# Mutating a nanobody against a Verrucomicrobiaceae acyltransferase

The target is an acyltransferase from Verrucomicrobiaceae, or possibly one domain of it: MKQYLSRTSKWLFNRYCRFKKVSIAGKCNVSGRWPSIRNEGSFNMGSGVIFRSFRTKTAIAVLEDGRLEIGDNCFINDGVNICCSTEIKIGRDTKIADWVVLYDTDFHEIEPSREVHKERIVIGRNVWIGARAIILPGADIGDHSVIAAGAVVRGHIPPQSVAAGIPAKVIKSFTCDPDWVRK

The starting binder is a 122-residue nanobody: QVQLVESGGGLVQAGGSLRLSCAASGLTLDNLPLGWFRQAPGKEREFVAAIFDDGSLLYADSVKGRFTISRDNSKNTQYLQMNSLKPEDTAVYYCAAVDQPRSPDEPPIDYWGQGTQVTVSS

This is the structural model for those sequences.
Amino acid sequence: MKQYLSRTSKWLFNRYCRFKKVSIAGKCNVSGRWPSIRNEGSFNMGSGVIFRSFRTKTAIAVLEDGRLEIGDNCFINDGVNICCSTEIKIGRDTKIADWVVLYDTDFHEIEPSREVHKERIVIGRNVWIGARAIILPGADIGDHSVIAAGAVVRGHIPPQSVAAGIPAKVIKSFTCDPDWVRK
Amino acid sequence: QVQLVESGGGLVQAGGSLRLSCAASGLTLDNLPLGWFRQAPGKEREFVAAIFDDGSLLYADSVKGRFTISRDNSKNTQYLQMNSLKPEDTAVYYCAAVDQPRSPDEPPIDYWGQGTQVTVSS
């Protein structure tokens, strides 16, 4: 049984990303099914980002006015859905679990004669976003924090915190070395 | 068990055409990233063309407009149509497929054909 990483897959995936006009600092990795990328805006990606999908493709849409940044060494699992209409920034070393949703737009107006709500999303470095969490316009997640599975985040989550629920609230705080990276 | 077999190479005059075929067995090509690469004597293997798993097509600048990559899922075969051939296209052409692992713990495996010689004379 041969056990090695495919260099052709990595090389072709990086070419696919550049063909979709993704700006990549270095190289990115893919395991299993590749993310579907639609990029009509600005999409920048650091080095060492990993996309892993075996059941459901991750889907990334960057709309015409959108700016998406994914920092170095981020990990993005199965079926993540990112729709960037204005700005989504994901700090380095962040792990995004299965079926997480990141939407910086409500897509539709809620009330008559009001504009569609759009508001930037900022996710710090070394954040862990649990499975099926929903990250909505205006979410601001501090460094090292954990978003529990199934949480809905619309506001500010301080650094070094665990947040859970709908809407997400801080349930625990902790301290860590500023340079600590979650394994 | 997995085999990729190229065919359709040969000797052709400059300006001519060839169609390369790559038939697969033991592996279904549908929805896999597929590609063609070539290697001229004394040179490194270089990229020629790819079909990505979303159906997008990419070509090396040196062949864009002259070569067309395609796939026929009913025959489990990919093709490279080469038109307006030039002597600098002379090389051994290899097809490739990138398998998807069955589980999250298995790395992907590269599959390559044995190659087919294309020689373009002046």

The site on the target comprises a helical stretch from R7 to K20, the N-terminal loop before it, and nearby residues including G32, R33, W34 and F54. The nanobody's CDR2 faces the target's R15, Y16, F19, K20 and W34. CDR3 runs along the N-terminal residues and reaches G32 and F54, while framework side chains rest against the target's T8 and W11. Residues are numbered sequentially along each chain, not by an antibody scheme.

Nothing here is measured in a laboratory: every structure is a prediction, and every outcome is computed from the modelled interface. Each variant is compared with the parent sequence, the best design up to that point. All mutations are in the binder.

## 1. L58D

With L58D in CDR2, computed binding goes up. The leucine only rests against the target's R15, whereas the aspartate forms a salt bridge with it and also touches F19. Nearby, binder F52 gains contact with R15 and F19, and the backbone of binder Y59 hydrogen-bonds to R15. Pairing the arginine with an opposite charge probably outweighs the hydrogen bonds lost from binder D54 to target Y16 and from binder D110 to target S6. L58D joins the parent sequence.

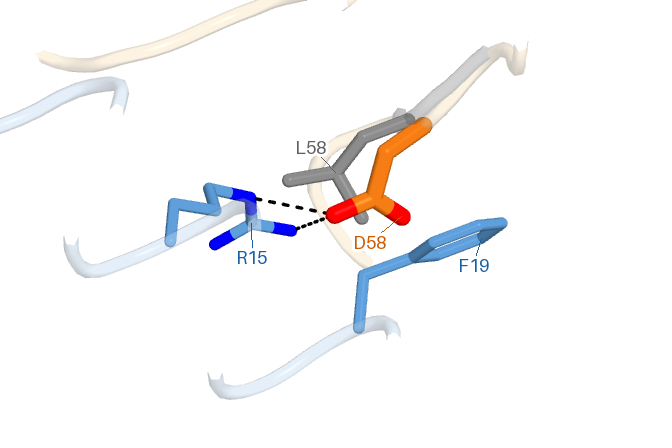
L58D is shown beside target R15 and F19, with the old side chain in gray, the new one in orange and target residues in blue. In every panel, a dashed line is a polar contact in that particular model; the description keeps to bonds found in a majority of the models.

## 2. D110W

The CDR3 mutation D110W gives a much poorer predicted binder. In the parent, D110 hydrogen-bonds to target T8 and to the backbone of T8 and S9, while lying against L5 and S6. The variant cannot be placed on the target with confidence. A small carboxylate suits the exposed backbone NH groups at the start of a helix, and a bulky indole probably cannot take its place. D110 stays.

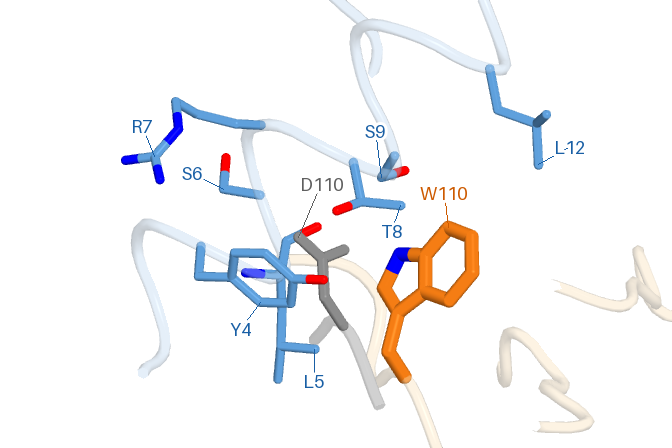
D110W is shown with target residues Y4 through S9 and L12.

## 3. P107D

P107D, also in CDR3, leaves predicted binding unchanged. The proline only grazes target S6, and the aspartate leans on L5 instead without finding a charged partner. Neither side chain seems to contribute much, and the parent sequence is retained.

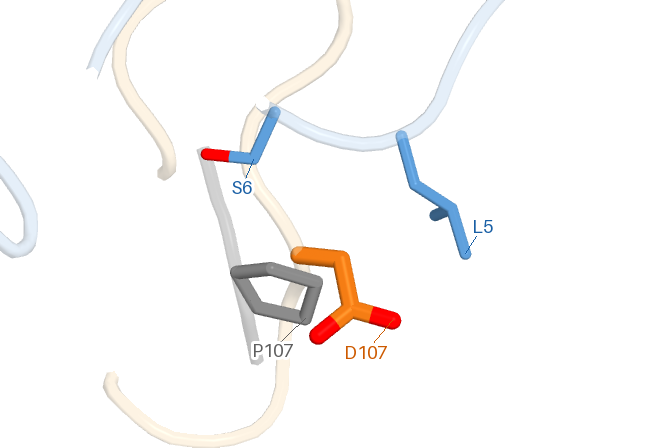
P107D is shown near target L5 and S6.

## 4. F52T

F52T in CDR2 sharply reduces predicted binding. The phenylalanine ring lies among the target's R15, Y16, F19 and W34, and with threonine no reliable binding arrangement emerges. A short, branched side chain is probably unable to span this largely aromatic patch. The mutation is dropped.

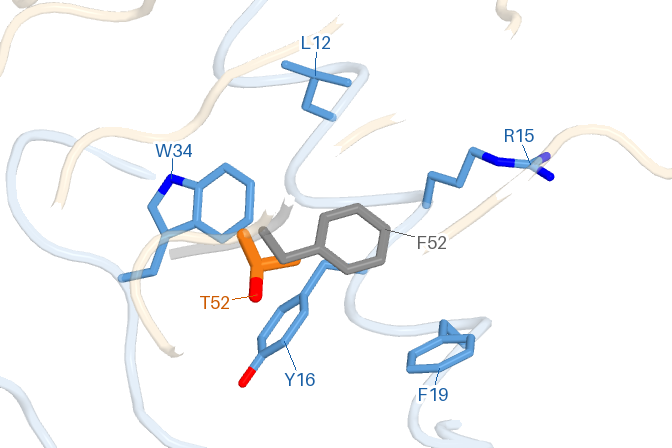
F52T is shown among target L12, R15, Y16, F19 and W34.

## 5. D54E+V98K

When D54E+V98K is introduced, computed binding goes down steeply. In the parent, D54 of CDR2 touches target Y16 and forms a salt bridge with K20, while V98 of CDR3 sits against target S9. The variant has no dependable modelled position. One mutation lengthens an acid and the other replaces a compact nonpolar group with a long cation, but this variant alone cannot separate their effects. Neither is kept.

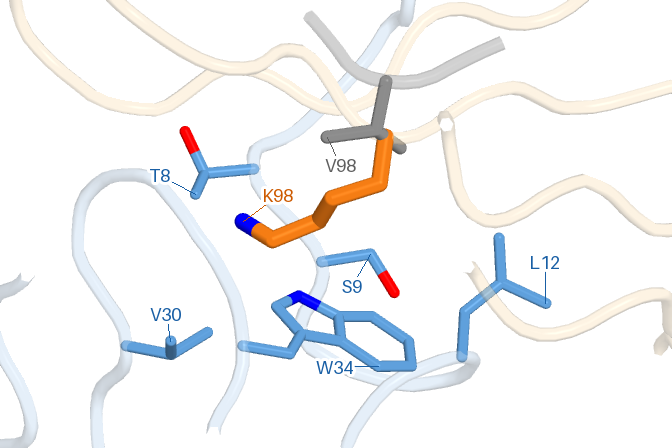
V98K is shown with target T8, S9, L12, V30 and W34.

## 6. S56V

The S56V variant, altered in CDR2, is a far poorer predicted binder. Both serine and valine touch the target's F19, and the variant even adds a contact between binder W112 and target Y4. The contacts therefore do not explain the loss. Serine remains in the parent sequence.

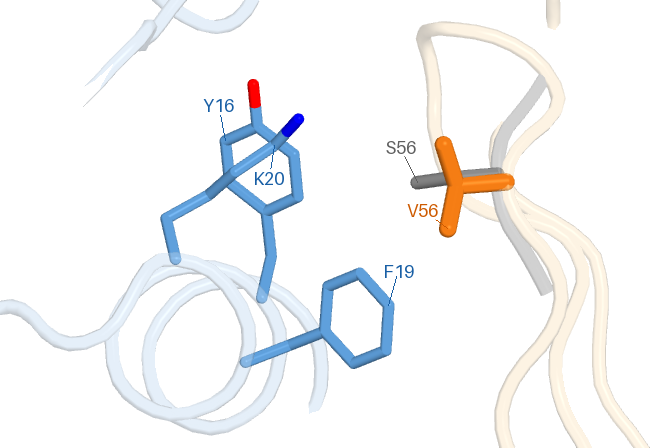
S56V is shown beside target Y16, F19 and K20.

## 7. D105E

After D105E in CDR3, predicted binding is essentially unchanged. The aspartate only brushes the target's R52, and the longer glutamate makes no consistent contact at all. Binder P108 loses its contact with target S9 at no evident cost. Position 105 appears peripheral, and the mutation is not adopted.

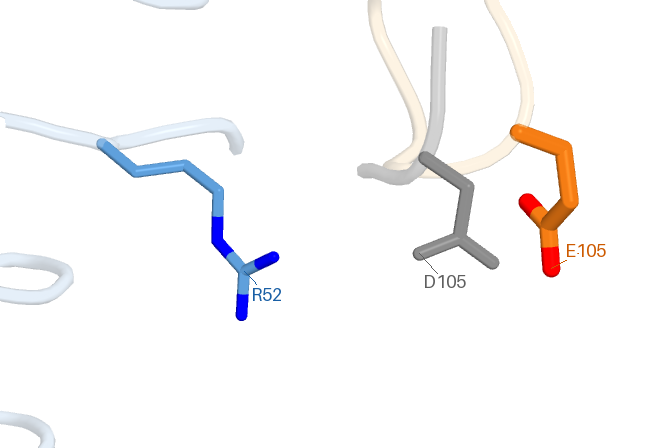
D105E is shown near the target's R52.

## 8. D54L+D110T

D54L+D110T greatly reduces predicted binding. At binder position 54, leucine gives up the K20 salt bridge and the Y16 contact, and merely skims target R38. At 110, threonine hydrogen-bonds to the backbone of target L5 and S9 and still touches T8, but lacks the aspartate's hydrogen bonds to T8. Binder D53 also shifts from target W34 to Y16.

Removing either acid could be costly on a surface rich in basic residues, but the blame cannot be divided between them. Both aspartates stay.

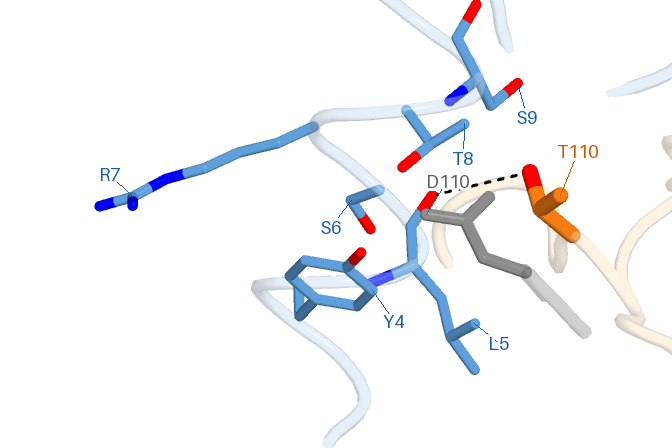
D110T is shown against target residues Y4 through S9.

## 9. D54E

With D54E alone, computed binding holds about level. Glutamate preserves both the contact with target Y16 and the salt bridge to K20, probably because the flexible lysine can accommodate either length of acid. Added contacts between CDR3 and the target's Q3, Y4 and S6 bring no clear benefit, so the parent is kept.

This result points to V98K as the likely source of the loss in variant 5, although that mutation is not tested alone.

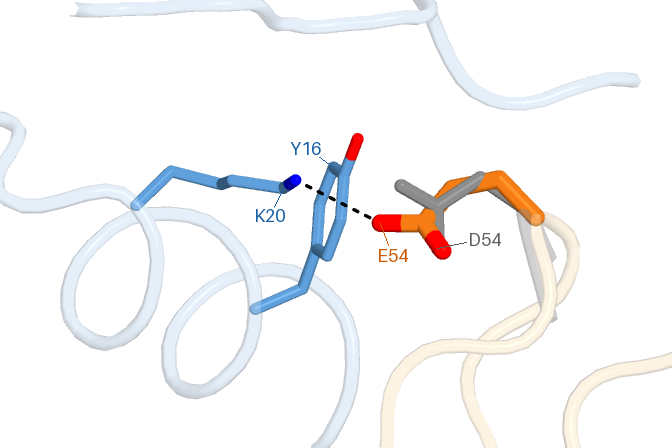
D54E is shown with target Y16 and K20.

## 10. F52M

F52M makes a much poorer predicted binder. Methionine still reaches the target's R15, Y16 and W34, but loses F19, and binder D110 loses its hydrogen bond to the backbone of target S9. A few gains elsewhere, including a hydrogen bond from binder D54 to target Y16, do not compensate. Hydrophobicity alone seems insufficient at 52, where a flexible chain may fit less well than a flat ring. The parent keeps its phenylalanine.

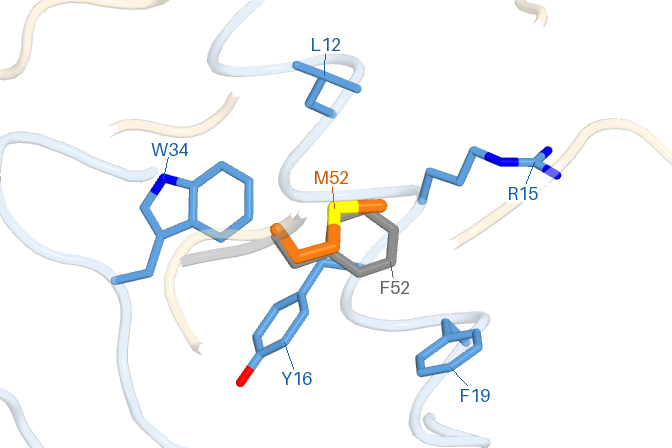
F52M is shown among target L12, R15, Y16, F19 and W34.

## 11. F52Y

With F52Y, predicted binding is improved. Tyrosine retains the contacts with target Y16, F19 and W34, and touches L12 in place of R15. In the framework, binder F47 gains contact with target L12, and W112 with target Y4. No hydrogen bond from the new hydroxyl appears, so the benefit may come from a slightly different seating of the ring. The parent sequence now carries L58D+F52Y.

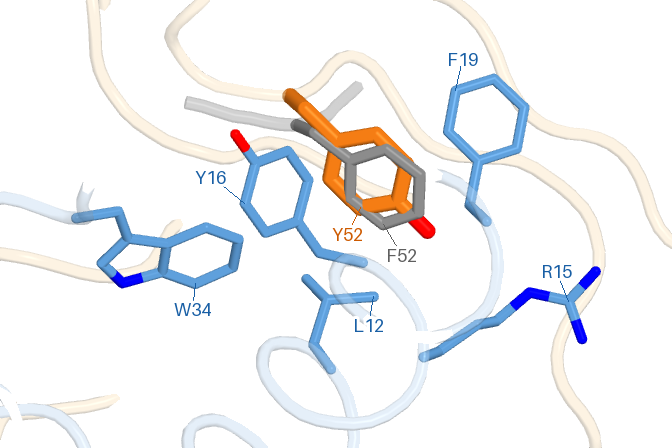
F52Y is shown with target L12, R15, Y16, F19 and W34.

## 12. Y52E

Computed binding goes down sharply with Y52E. The tyrosine's contacts with target L12, Y16, F19 and W34 give way to a complex too uncertain to interpret. Although acids suit the neighbouring binder positions 54 and 58, a carboxylate here would probably be poorly solvated among nonpolar groups, and it offers no ring. Y52 is retained.

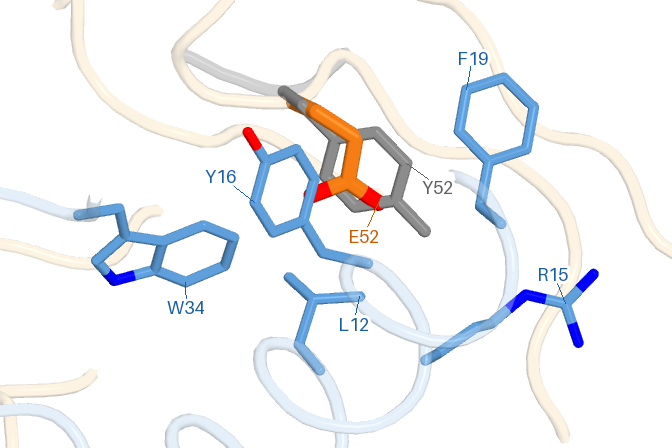
Y52E is laid onto the parent's pose, beside target L12, R15, Y16, F19 and W34.

## 13. D53P+P101G

The double variant D53P+P101G is a better predicted binder. In CDR2, proline keeps the contact with target W34 but gives up the aspartate's salt bridge to target K57. In CDR3, glycine only lightly touches target G32 and F54, where the proline sat against G32. Its neighbour Q100 loses contact with target R33 and gains a backbone-to-backbone hydrogen bond with G32.

Proline may steady CDR2 against the tryptophan, and glycine may free CDR3 to make the new bond. Neither can be credited separately, and both enter the parent sequence.

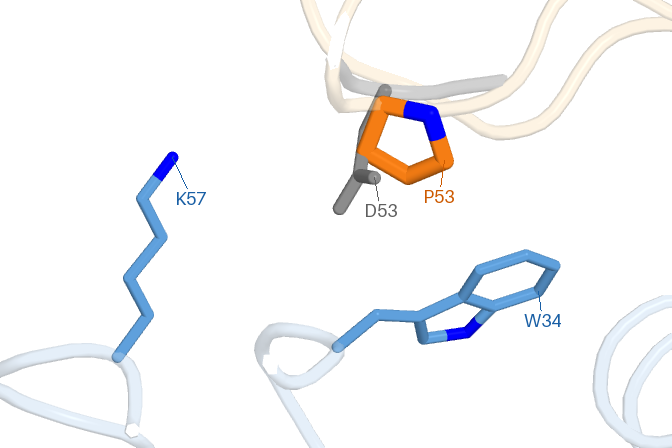
D53P is shown with target W34 and K57.

## 14. Y52K

Y52K reduces predicted binding by a wide margin. The parent's tyrosine lies against target Y16, F19 and W34, whereas the lysine variant finds no convincing position. Lysine can in principle pair with aromatic rings, but here it probably fills the patch poorly and brings positive charge near target R15. It is not carried forward.

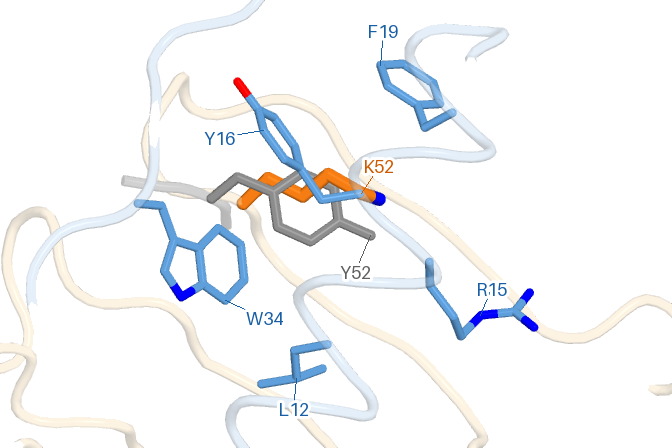
Y52K is shown among target L12, R15, Y16, F19 and W34.

## 15. Y52R+D58R

Y52R+D58R yields a far poorer predicted binder. It removes both the ring that meets target Y16, F19 and W34 and the acid that pairs with R15, and the complex can no longer be modelled with confidence. Repulsion from the basic helix is plausible, as is lost aromatic packing, but the individual effects are unresolved. The parent sequence stands.

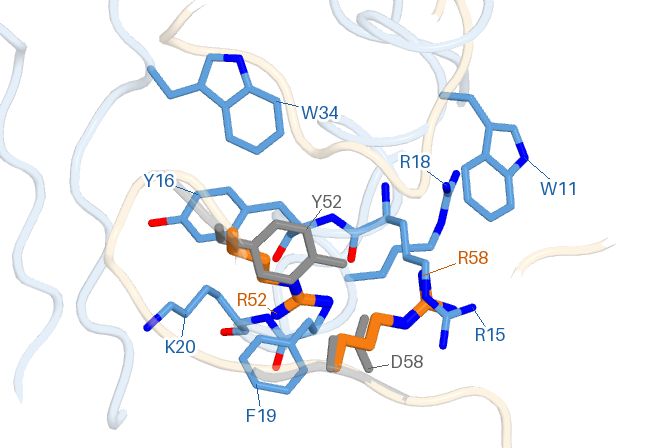
Y52R+D58R is laid onto the parent's pose, with target W11, R15, Y16, R18, F19, K20 and W34.

## 16. D105E

D105E, now made in the current parent, again leaves predicted binding about the same. Neither acid keeps a lasting contact with the target. Binder V98 gains contact with target T8, and D110 with S6 and the R7 backbone, without a clear net effect. The mutation is set aside.

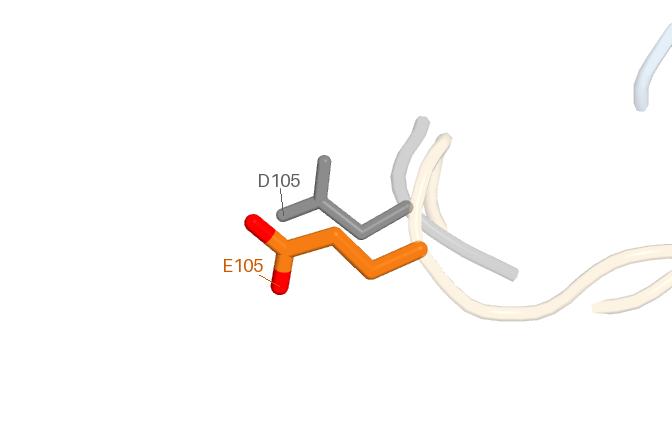
D105E is shown with no target residue close enough to draw.

## What the predictions favor

The best design is variant 13, which carries F52Y+D53P+L58D+P101G relative to the start. It is a far better predicted binder than the starting nanobody, and its interface is modelled with confidence.

Its sequence is: QVQLVESGGGLVQAGGSLRLSCAASGLTLDNLPLGWFRQAPGKEREFVAAIYPDGSLDYADSVKGRFTISRDNSKNTQYLQMNSLKPEDTAVYYCAAVDQGRSPDEPPIDYWGQGTQVTVSS

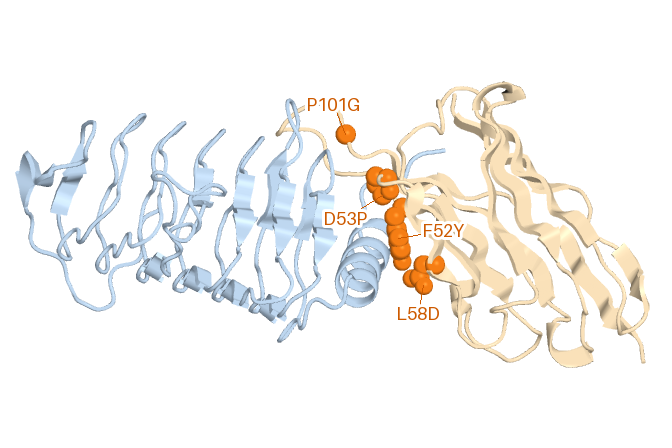
The final complex is shown with the target in pale blue, the binder in pale orange and the side chains that differ from the start as orange spheres.

The predictions favor an aromatic ring at binder position 52, preferably tyrosine, set against the target's Y16, F19 and W34. Beside it they favor acids facing the basic helix: aspartate at 58 for target R15, and aspartate or glutamate at 54 for target K20. Binder P33 and P53 also meet W34, and the framework's F37 and F47 cover target W11.

In CDR3, the models favor keeping D110 to hydrogen-bond with the start of the helix at target T8 and S9, with compact V98 alongside. G101 is favored in combination with P53, in a design where binder Q100 bonds to the backbone of target G32. Binder positions 105 and 107 tolerate the substitutions tried but gain nothing from them.

The changes to avoid, by these predictions, are a nonaromatic residue at 52, valine in place of serine at 56, tryptophan at 110, and removal of the acids at 54 and 110 together. Added positive charge at 58 or 98 is also suspect, although that evidence comes only from double variants.